The target was a YgiT-type zinc finger protein from Paenibacillus, or possibly one domain of it. The site spanned its N-terminal loops, neighbouring strands and one face of a helix.

Target sequence: MSVKACVMCGSTNLKKVDIDYPLESDSVKSLKIPATKCCHCGEEYINGREVKVIEQIVKTLNEQAVGA

Starting design, a 93-residue minibinder: NNPSKAEIRRIIRRDRRKTEILIRALKAGKINVYQSHHIVHRIEFSINRLLRTTRSRRLRRALRRLRRFLRRLQRLVRRLRREAEAEEGLQNN

A model of the two together, with the target as the first chain:
């Protein structure tokens, strides 16, 4: 479920964007993730589906670093 | 390009304010833990990047204080996530 109002500024003027989600990994610097952006203040929100995808990617990257 | 001391102070103030707002919003149910995830991640990433590049002892102490405050938010997020995932399991059964 996407946010309906920005918690930082209260605006309901929201749009769907792709964001660069930064990683601490040396091999993968960032991921393109769908998000909701507040048009007023610029704050960006992701959903649980995206969080779980990110966590799986991070887990895989950490397993490869340890296994090497 | 490393930010100036003035820019670092502005970032610290901004990120502390965002942390305060997120704590209140999570407790009030205005945002869930997944929706807050990217904001929390960006704050943590910002603090760690600044700590890698900032030489000033005063600014480093301020960044570490902010990191401790962020850890309060991260603990709240972990607790709420456990509660949310337990509730999902009950609804799926």
């Amino acid at each position: 479920m996407s946010v309906k109002a920005c918690v930082m500024c209260g605006s309901t003027n929201l749009k769907k964007v792709d964001i660069d989600y930064p990683l601490e990994s040396d091999s993968v610097k960032s991921l393109k993730i769908p998000a909701t952006k507040c048009c007023h203040c610029g704050e960006e929100y992701i959903n649980g589906r995206e969080v779980k995808v990110i966590e799986q990617i991070v887990k895989t990257l950490n397993e490869q670093a340890v296994g090497a | 390009n490393n930010p100036s001391k003035a820019e670092i102070r502005r970032i610290i103030r901004r990120d502390r304010r965002k942390t305060e707002i997120l704590i209140r919003a999570l407790k009030a149910g205005k945002i869930n833990v997944y929706q807050s995830h990217h904001i929390v991640h960006r704050i943590e990433f910002s603090i760690n990047r600044l700590l890698r590049t900032t030489r000033s002892r005063r600014l480093r102490r301020a960044l570490r204080r902010l990191r401790r405050f962020l850890r309060r938010l991260q603990r709240l997020v972990r607790r709420l996530r456990r509660e949310a995932e337990a509730e999902e399991g009950l609804q799926n059964n």

All structures and outcomes here were computed rather than measured, so the predicted effects on binding may be mistaken.

The binder's first helix lay against target V7 and M8, its second ran across the target's Y21, P22 and E43 to K52 stretch, and its third reached target E55. Every swap below refers to the binder, and each variant was built on and compared with the incumbent, the best design up to that point.

In the I39K plus E88A variant, the predicted interaction with the target was greatly weakened. I39, in the second helix, had rested on the target's M8, E43 and Y45, while E88, in the third, had only grazed target K52. No reliable bound arrangement emerged afterwards. Putting a charge against methionine and tyrosine seemed the likelier problem, though the swaps were not separated.

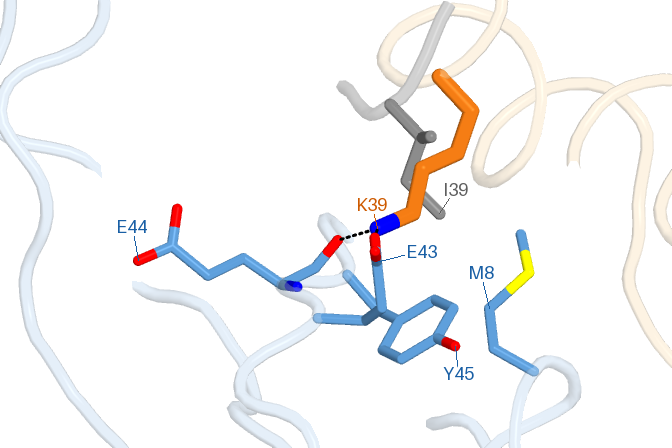
I39K beside target M8, E43, E44 and Y45, with the old side chain gray, the new one orange and target residues blue, as in all the close-ups. The close-ups each come from a single predicted structure, whose polar contacts are dashed; the text follows the consensus of the predictions, so the two can differ.

With F45R in place, modelled binding stayed about level. The second-helix arginine leaned on target P22 as the phenylalanine had, and added a salt bridge to target E24. However, binder H41 lost its hydrogen bonds to the target's Y21 and P22 backbone, and binder H37 left target I46. Gains and losses may have cancelled, and the swap was not kept.

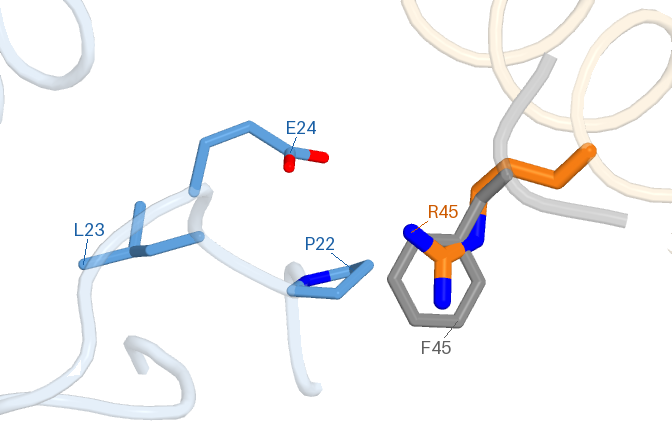
F45R with target P22, L23 and E24.

It seemed that Q35E with I39N left predicted affinity far lower. Both sat in the second helix. E35 still touched target V3, but hydrogen-bonded to that residue's backbone instead of M1's. N39 found a hydrogen bond to the target's E44 backbone while giving up isoleucine's packing on M8, E43 and Y45. That looked a poor exchange of nonpolar surface, although the new charge at 35 could also have contributed.

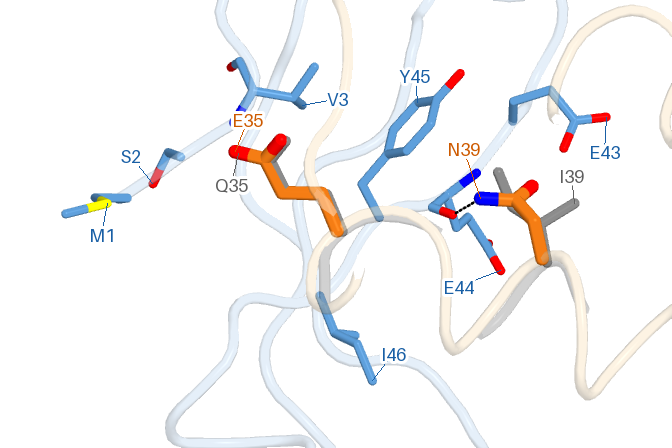
Q35E and I39N with target M1 to V3 and E43 to I46.

As for K30I, it weakened computed affinity. This position lay in the loop between the binder's first two helices, and lysine and isoleucine alike only brushed target V7. The contacts did not explain the drop.

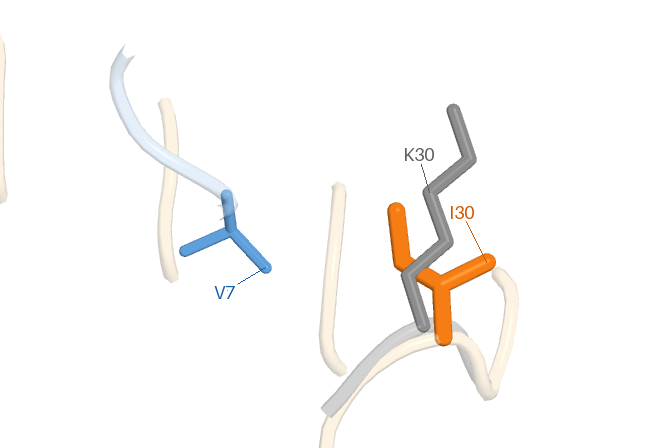
K30I near target V7.

In the K18V plus H41E variant, the modelled interaction was much weaker, and no convincing complex formed. K18, in the first helix, had laid its chain on target M8 and paired its charge with target E43. H41, in the second, had packed on the target's Y21 and P22 and hydrogen-bonded to both. Valine could not make the salt bridge, and glutamate brought negative charge to an already acidic surface, so either could have been responsible.

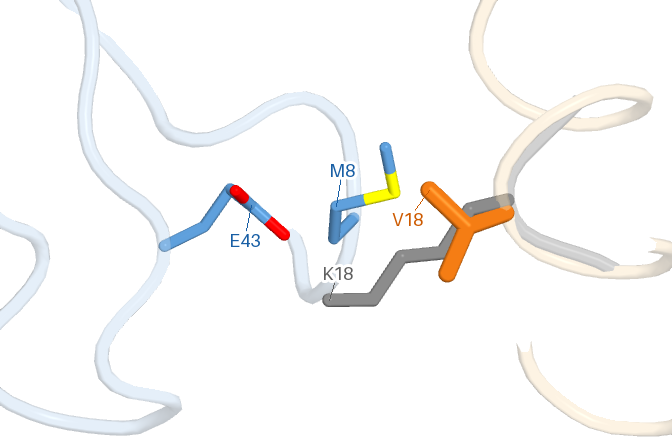
K18V near target M8 and E43, with the variant laid onto the earlier design's pose.

With L22N and E88A in place, predicted binding fell. The first-helix leucine had packed against target M8, whereas asparagine hardly reached V7 or M8, and A88 had no lasting contact. Binder A25 also came off target V7, binder Y34 left target K52, and binder Q35 lost its hydrogen bond to target M1. A polar residue on this oily patch may have loosened the fit, but E88A could not be excluded.

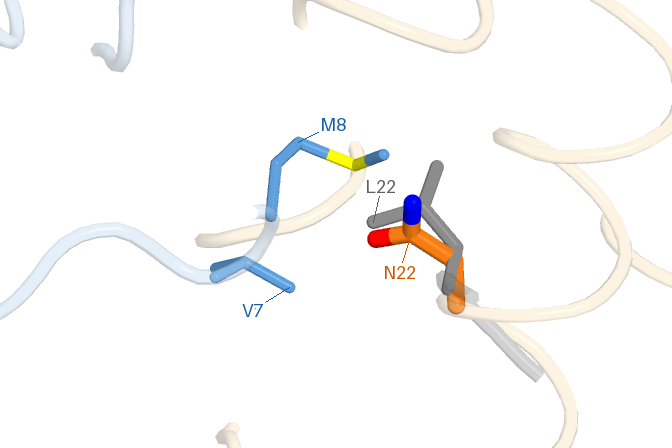
L22N with target V7 and M8.

N48A appeared to leave computed affinity about where it was. The second-helix asparagine had been only marginally in touch with target E24, and alanine made no consistent contact, so there was probably little to lose. The incumbent stayed.

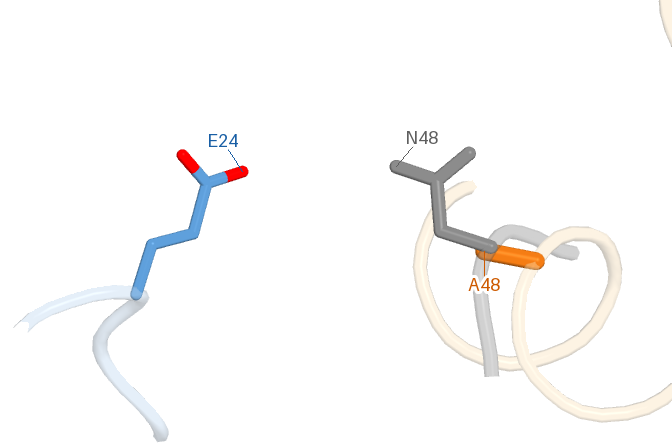
N48A near target E24.

The H37I swap weakened predicted affinity. From the second helix, histidine had hydrogen-bonded to target Y21 and packed against Y21, I46 and V51, while isoleucine merely skimmed V51. Its binder neighbours suffered too: Q35 left target V3, H38 lost its hydrogen bond to target E44, and H41 stopped packing on target Y21. Hydrophobicity alone evidently did not replace a flat ring with a polar edge.

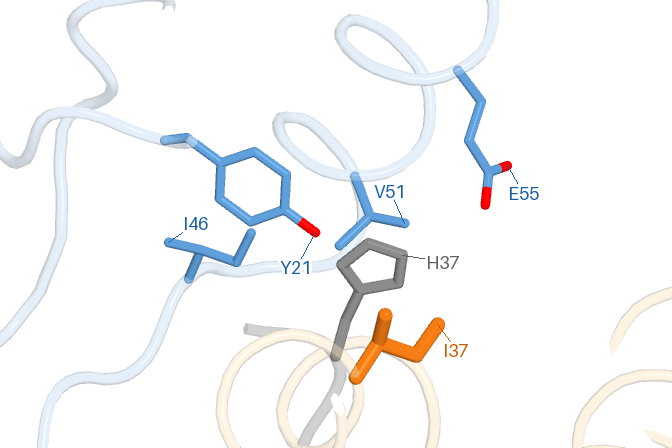
H37I with target Y21, I46, V51 and E55.

In the Y34R variant, the computed interaction was severely weakened. The tyrosine, early in the second helix, had covered G48, V51 and K52 on the target's helix, and with arginine there the binder found no dependable placement. Glycine leaves room for a ring to lie close, and a flexible, positive side chain probably suited neither that surface nor the nearby lysine.

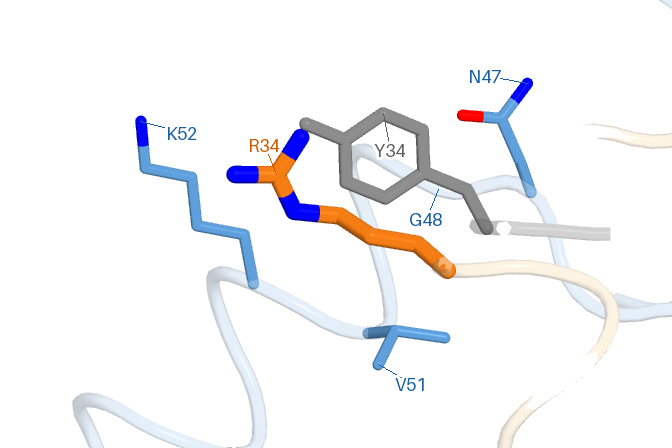
Y34R with target N47, G48, V51 and K52.

With Y34M and F45M in place, modelled binding fell steeply. M34 retained the target's G48 and V51 but not K52, and M45 no longer held target P22. Binder H37 lost target I46, and binder H41 lost its hydrogen bond to target Y21 and its packing on P22. Flexible methionines apparently stood in poorly for the rings, though the cost could not be divided between them.

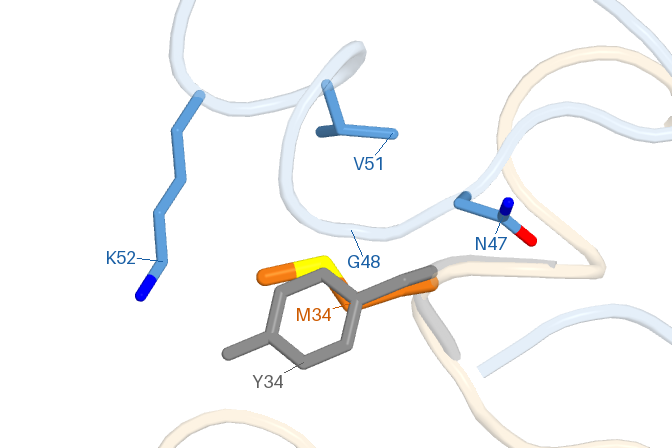
Y34M with target N47, G48, V51 and K52.

It seemed that K18I left predicted affinity much lower, with no trustworthy bound pose. Isoleucine offered a nonpolar surface for target M8, but had neither lysine's reach nor a charge for target E43. This suggested that the salt bridge mattered, although branching next to the backbone, shared with the earlier valine, might also have strained the helix.

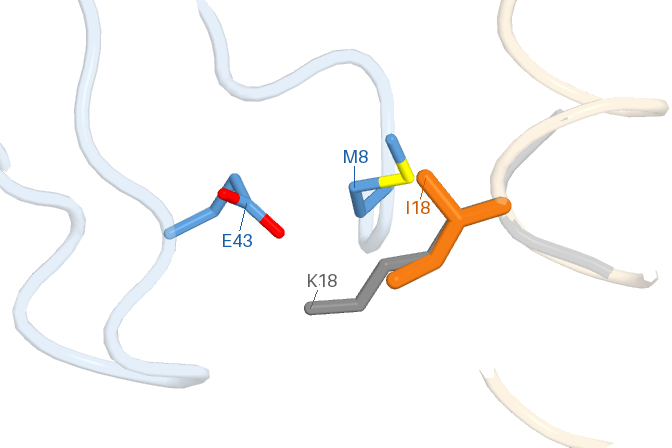
K18I near target M8 and E43, with the variant laid onto the earlier design's pose.

As for Q35H, it improved computed affinity. Histidine kept the glutamine's hydrogen bond to the target's M1 backbone and its packing on V3, and binder Y34 now touched target N47 as well. A stiffer side chain doing the same job may have seated this end of the helix better. This variant became the incumbent.

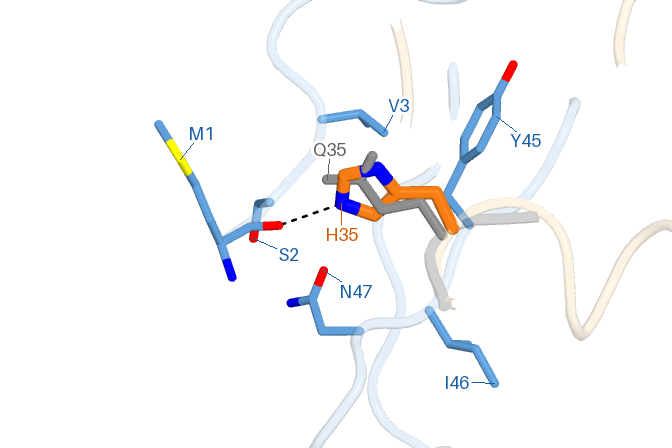
Q35H with target M1 to V3 and Y45 to N47.

In the Y34K variant, the predicted interaction was drastically weakened. Tyrosine's contacts with the target's N47, G48, V51 and K52 gave way to a complex that could not be modelled with confidence. As with arginine, the likely trouble was a positive chain replacing a broad ring beside the target's own lysine.

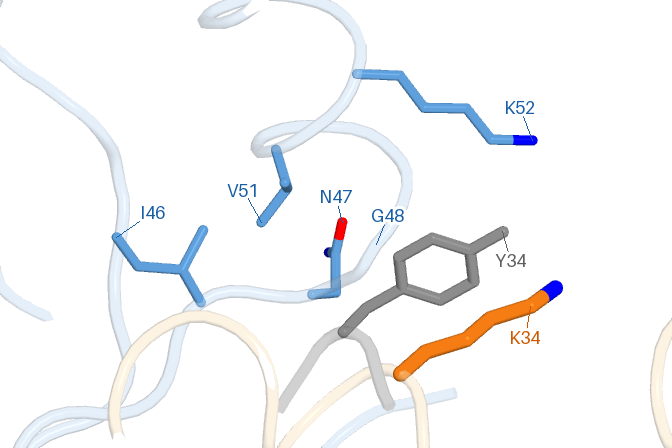
Y34K with target I46, N47, G48, V51 and K52.

With F45R in place, this time alongside H35, modelled binding again stayed about level. Arginine took over the packing on target P22, but formed no salt bridge to target E24. The proline seemed content with either side chain, and the incumbent was unchanged.

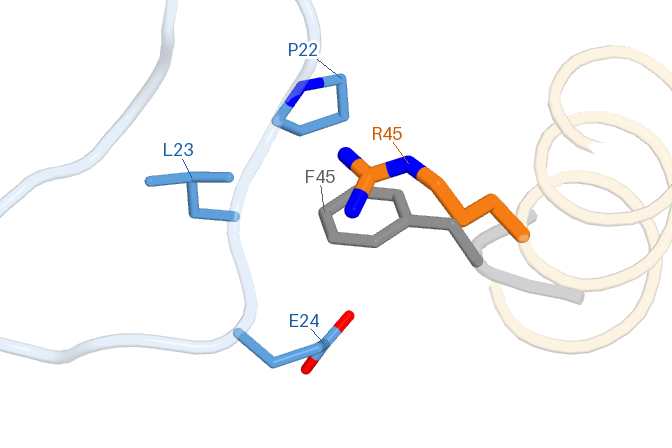
F45R on the H35 background, with target P22, L23 and E24.

R42K together with F45R appeared to leave predicted affinity higher. K42, in the second helix, kept arginine's salt bridges to target E43 and E44, and R45 rested on target P22. Binder H35 gained a backbone-to-backbone hydrogen bond with target I46, while binder H38 lost hold of target E44 and binder H41 lost its hydrogen bond to target Y21. Since F45R alone had been neutral, the gain presumably came from lysine or from the pairing, though the contacts gave no clear reason. Both swaps were carried forward.

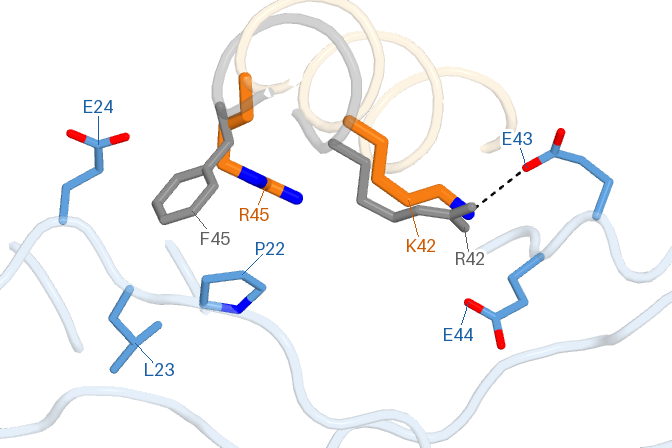
R42K and F45R with target P22, L23, E24, E43 and E44.

The Y34F swap left computed affinity roughly as it was. Phenylalanine stayed on the target's N47, G48 and V51 but dropped K52, and binder E88 lost a salt bridge it had by then formed with that lysine. Meanwhile binder H41 gained packing on the target's Y21 and P22 and a hydrogen bond to the P22 backbone. The ring therefore seemed to matter more than the hydroxyl. Tyrosine was retained.

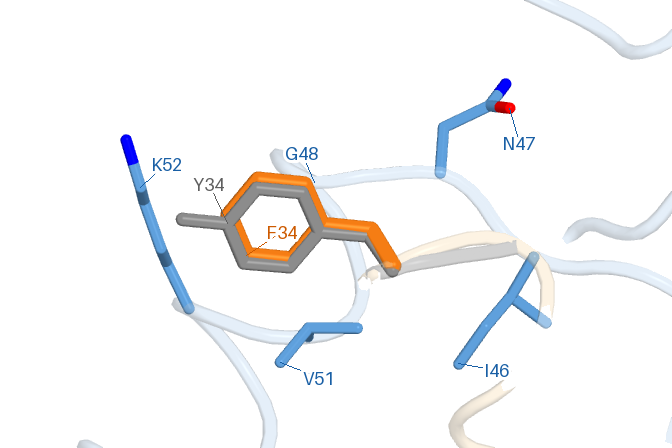
Y34F with target I46, N47, G48, V51 and K52.

In the K30F variant, the modelled interaction was weakened substantially. Phenylalanine, like lysine, scarcely met target V7, so the contacts again offered no explanation. Both hydrophobic replacements had fared badly, perhaps because this loop preferred a polar residue facing solvent.

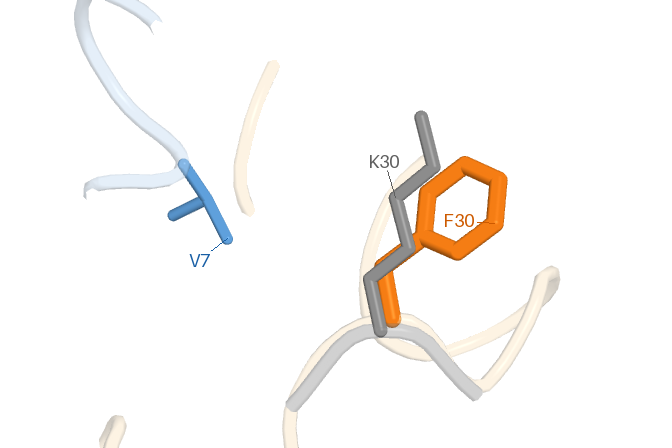
K30F near target V7.

With I39Y in place, predicted binding fell sharply, and no credible complex remained. Isoleucine had fitted among the target's M8, E43 and Y45, where tyrosine was probably too bulky. Taken with the lysine and asparagine variants, this pointed to a spot wanting a compact, nonpolar side chain, although only tyrosine was tried alone.

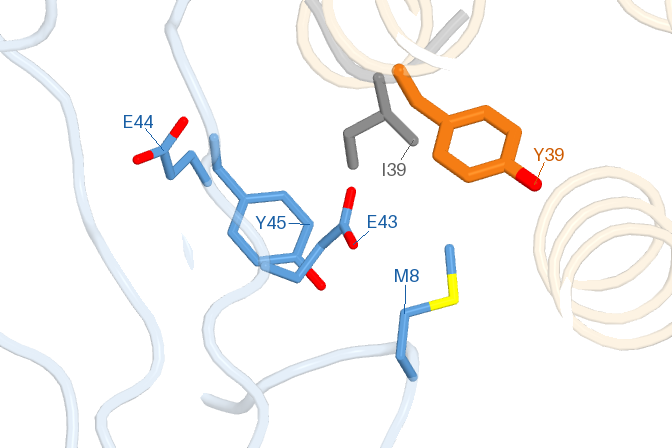
I39Y with target M8, E43, E44 and Y45.

It seemed that H38F left predicted affinity higher. In the second helix, phenylalanine kept histidine's packing on the target's I19, Y21 and I46 and also reached E44. Binder H41 recovered packing on target Y21 and hydrogen bonds to Y21 and the P22 backbone. Some contacts went: binder I31 with target V7, the backbone bond from binder H35 to target I46, and the salt bridge from binder E88 to target K52. The incumbent's histidine had already lost its hydrogen bond to target E44, so a larger, nonpolar ring plausibly suited this mostly hydrophobic patch better. The swap was kept.

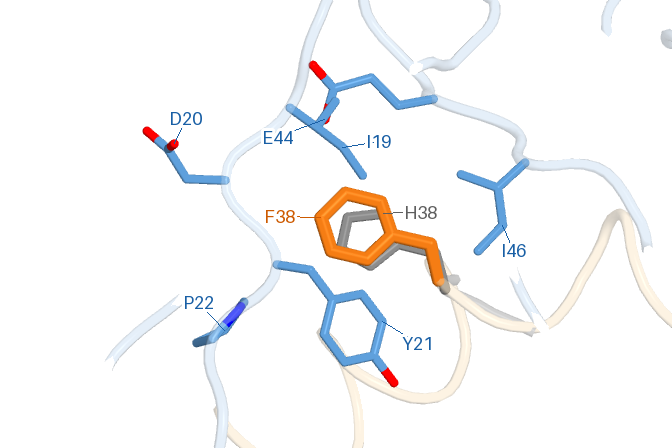
H38F with target I19, D20, Y21, P22, E44 and I46.

The best design overall thus carried Q35H, H38F, R42K and F45R. It had a confidently modelled interface and was predicted to bind far better than the starting design.

Final sequence: NNPSKAEIRRIIRRDRRKTEILIRALKAGKINVYHSHFIVHKIERSINRLLRTTRSRRLRRALRRLRRFLRRLQRLVRRLRREAEAEEGLQNN

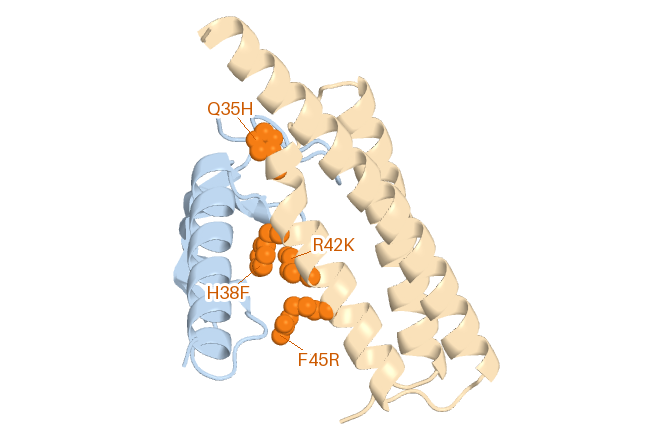
The whole final complex, with the target pale blue, the binder pale orange and side chains that differ from the start as orange spheres.

For this target, the predictions favored a binder whose second helix carried most of the interface. They called for an aromatic ring at 34 against the target's N47 to K52 surface, phenylalanine at 38 on target I19, Y21 and I46, and a compact hydrophobe like isoleucine at 39 between target M8 and Y45. Histidine suited 35, by the target's N-terminus, and 37, where it both packed on and hydrogen-bonded to target Y21. Binder H41 did similar work, though it was never changed alone.

Around that core, the models favored positive side chains facing the target's glutamates: K18 at E43, K42 at E43 and E44, and R45 at P22 and E24, the last helping only as part of the pair with K42. Binder R81 paired with target E55 but went untested. Nonpolar residues at binder 21, 22 and 25 covered target V7 and M8, while binder 48 tolerated trimming to alanine.

The changes to avoid, by these predictions, were a positive charge at 34, a bulky ring at 39, isoleucine at 18 or 37, and hydrophobic residues at loop position 30. Polar replacements at 22 and 39 and methionines at 34 and 45 also looked unfavorable, though they were seen only in double swaps.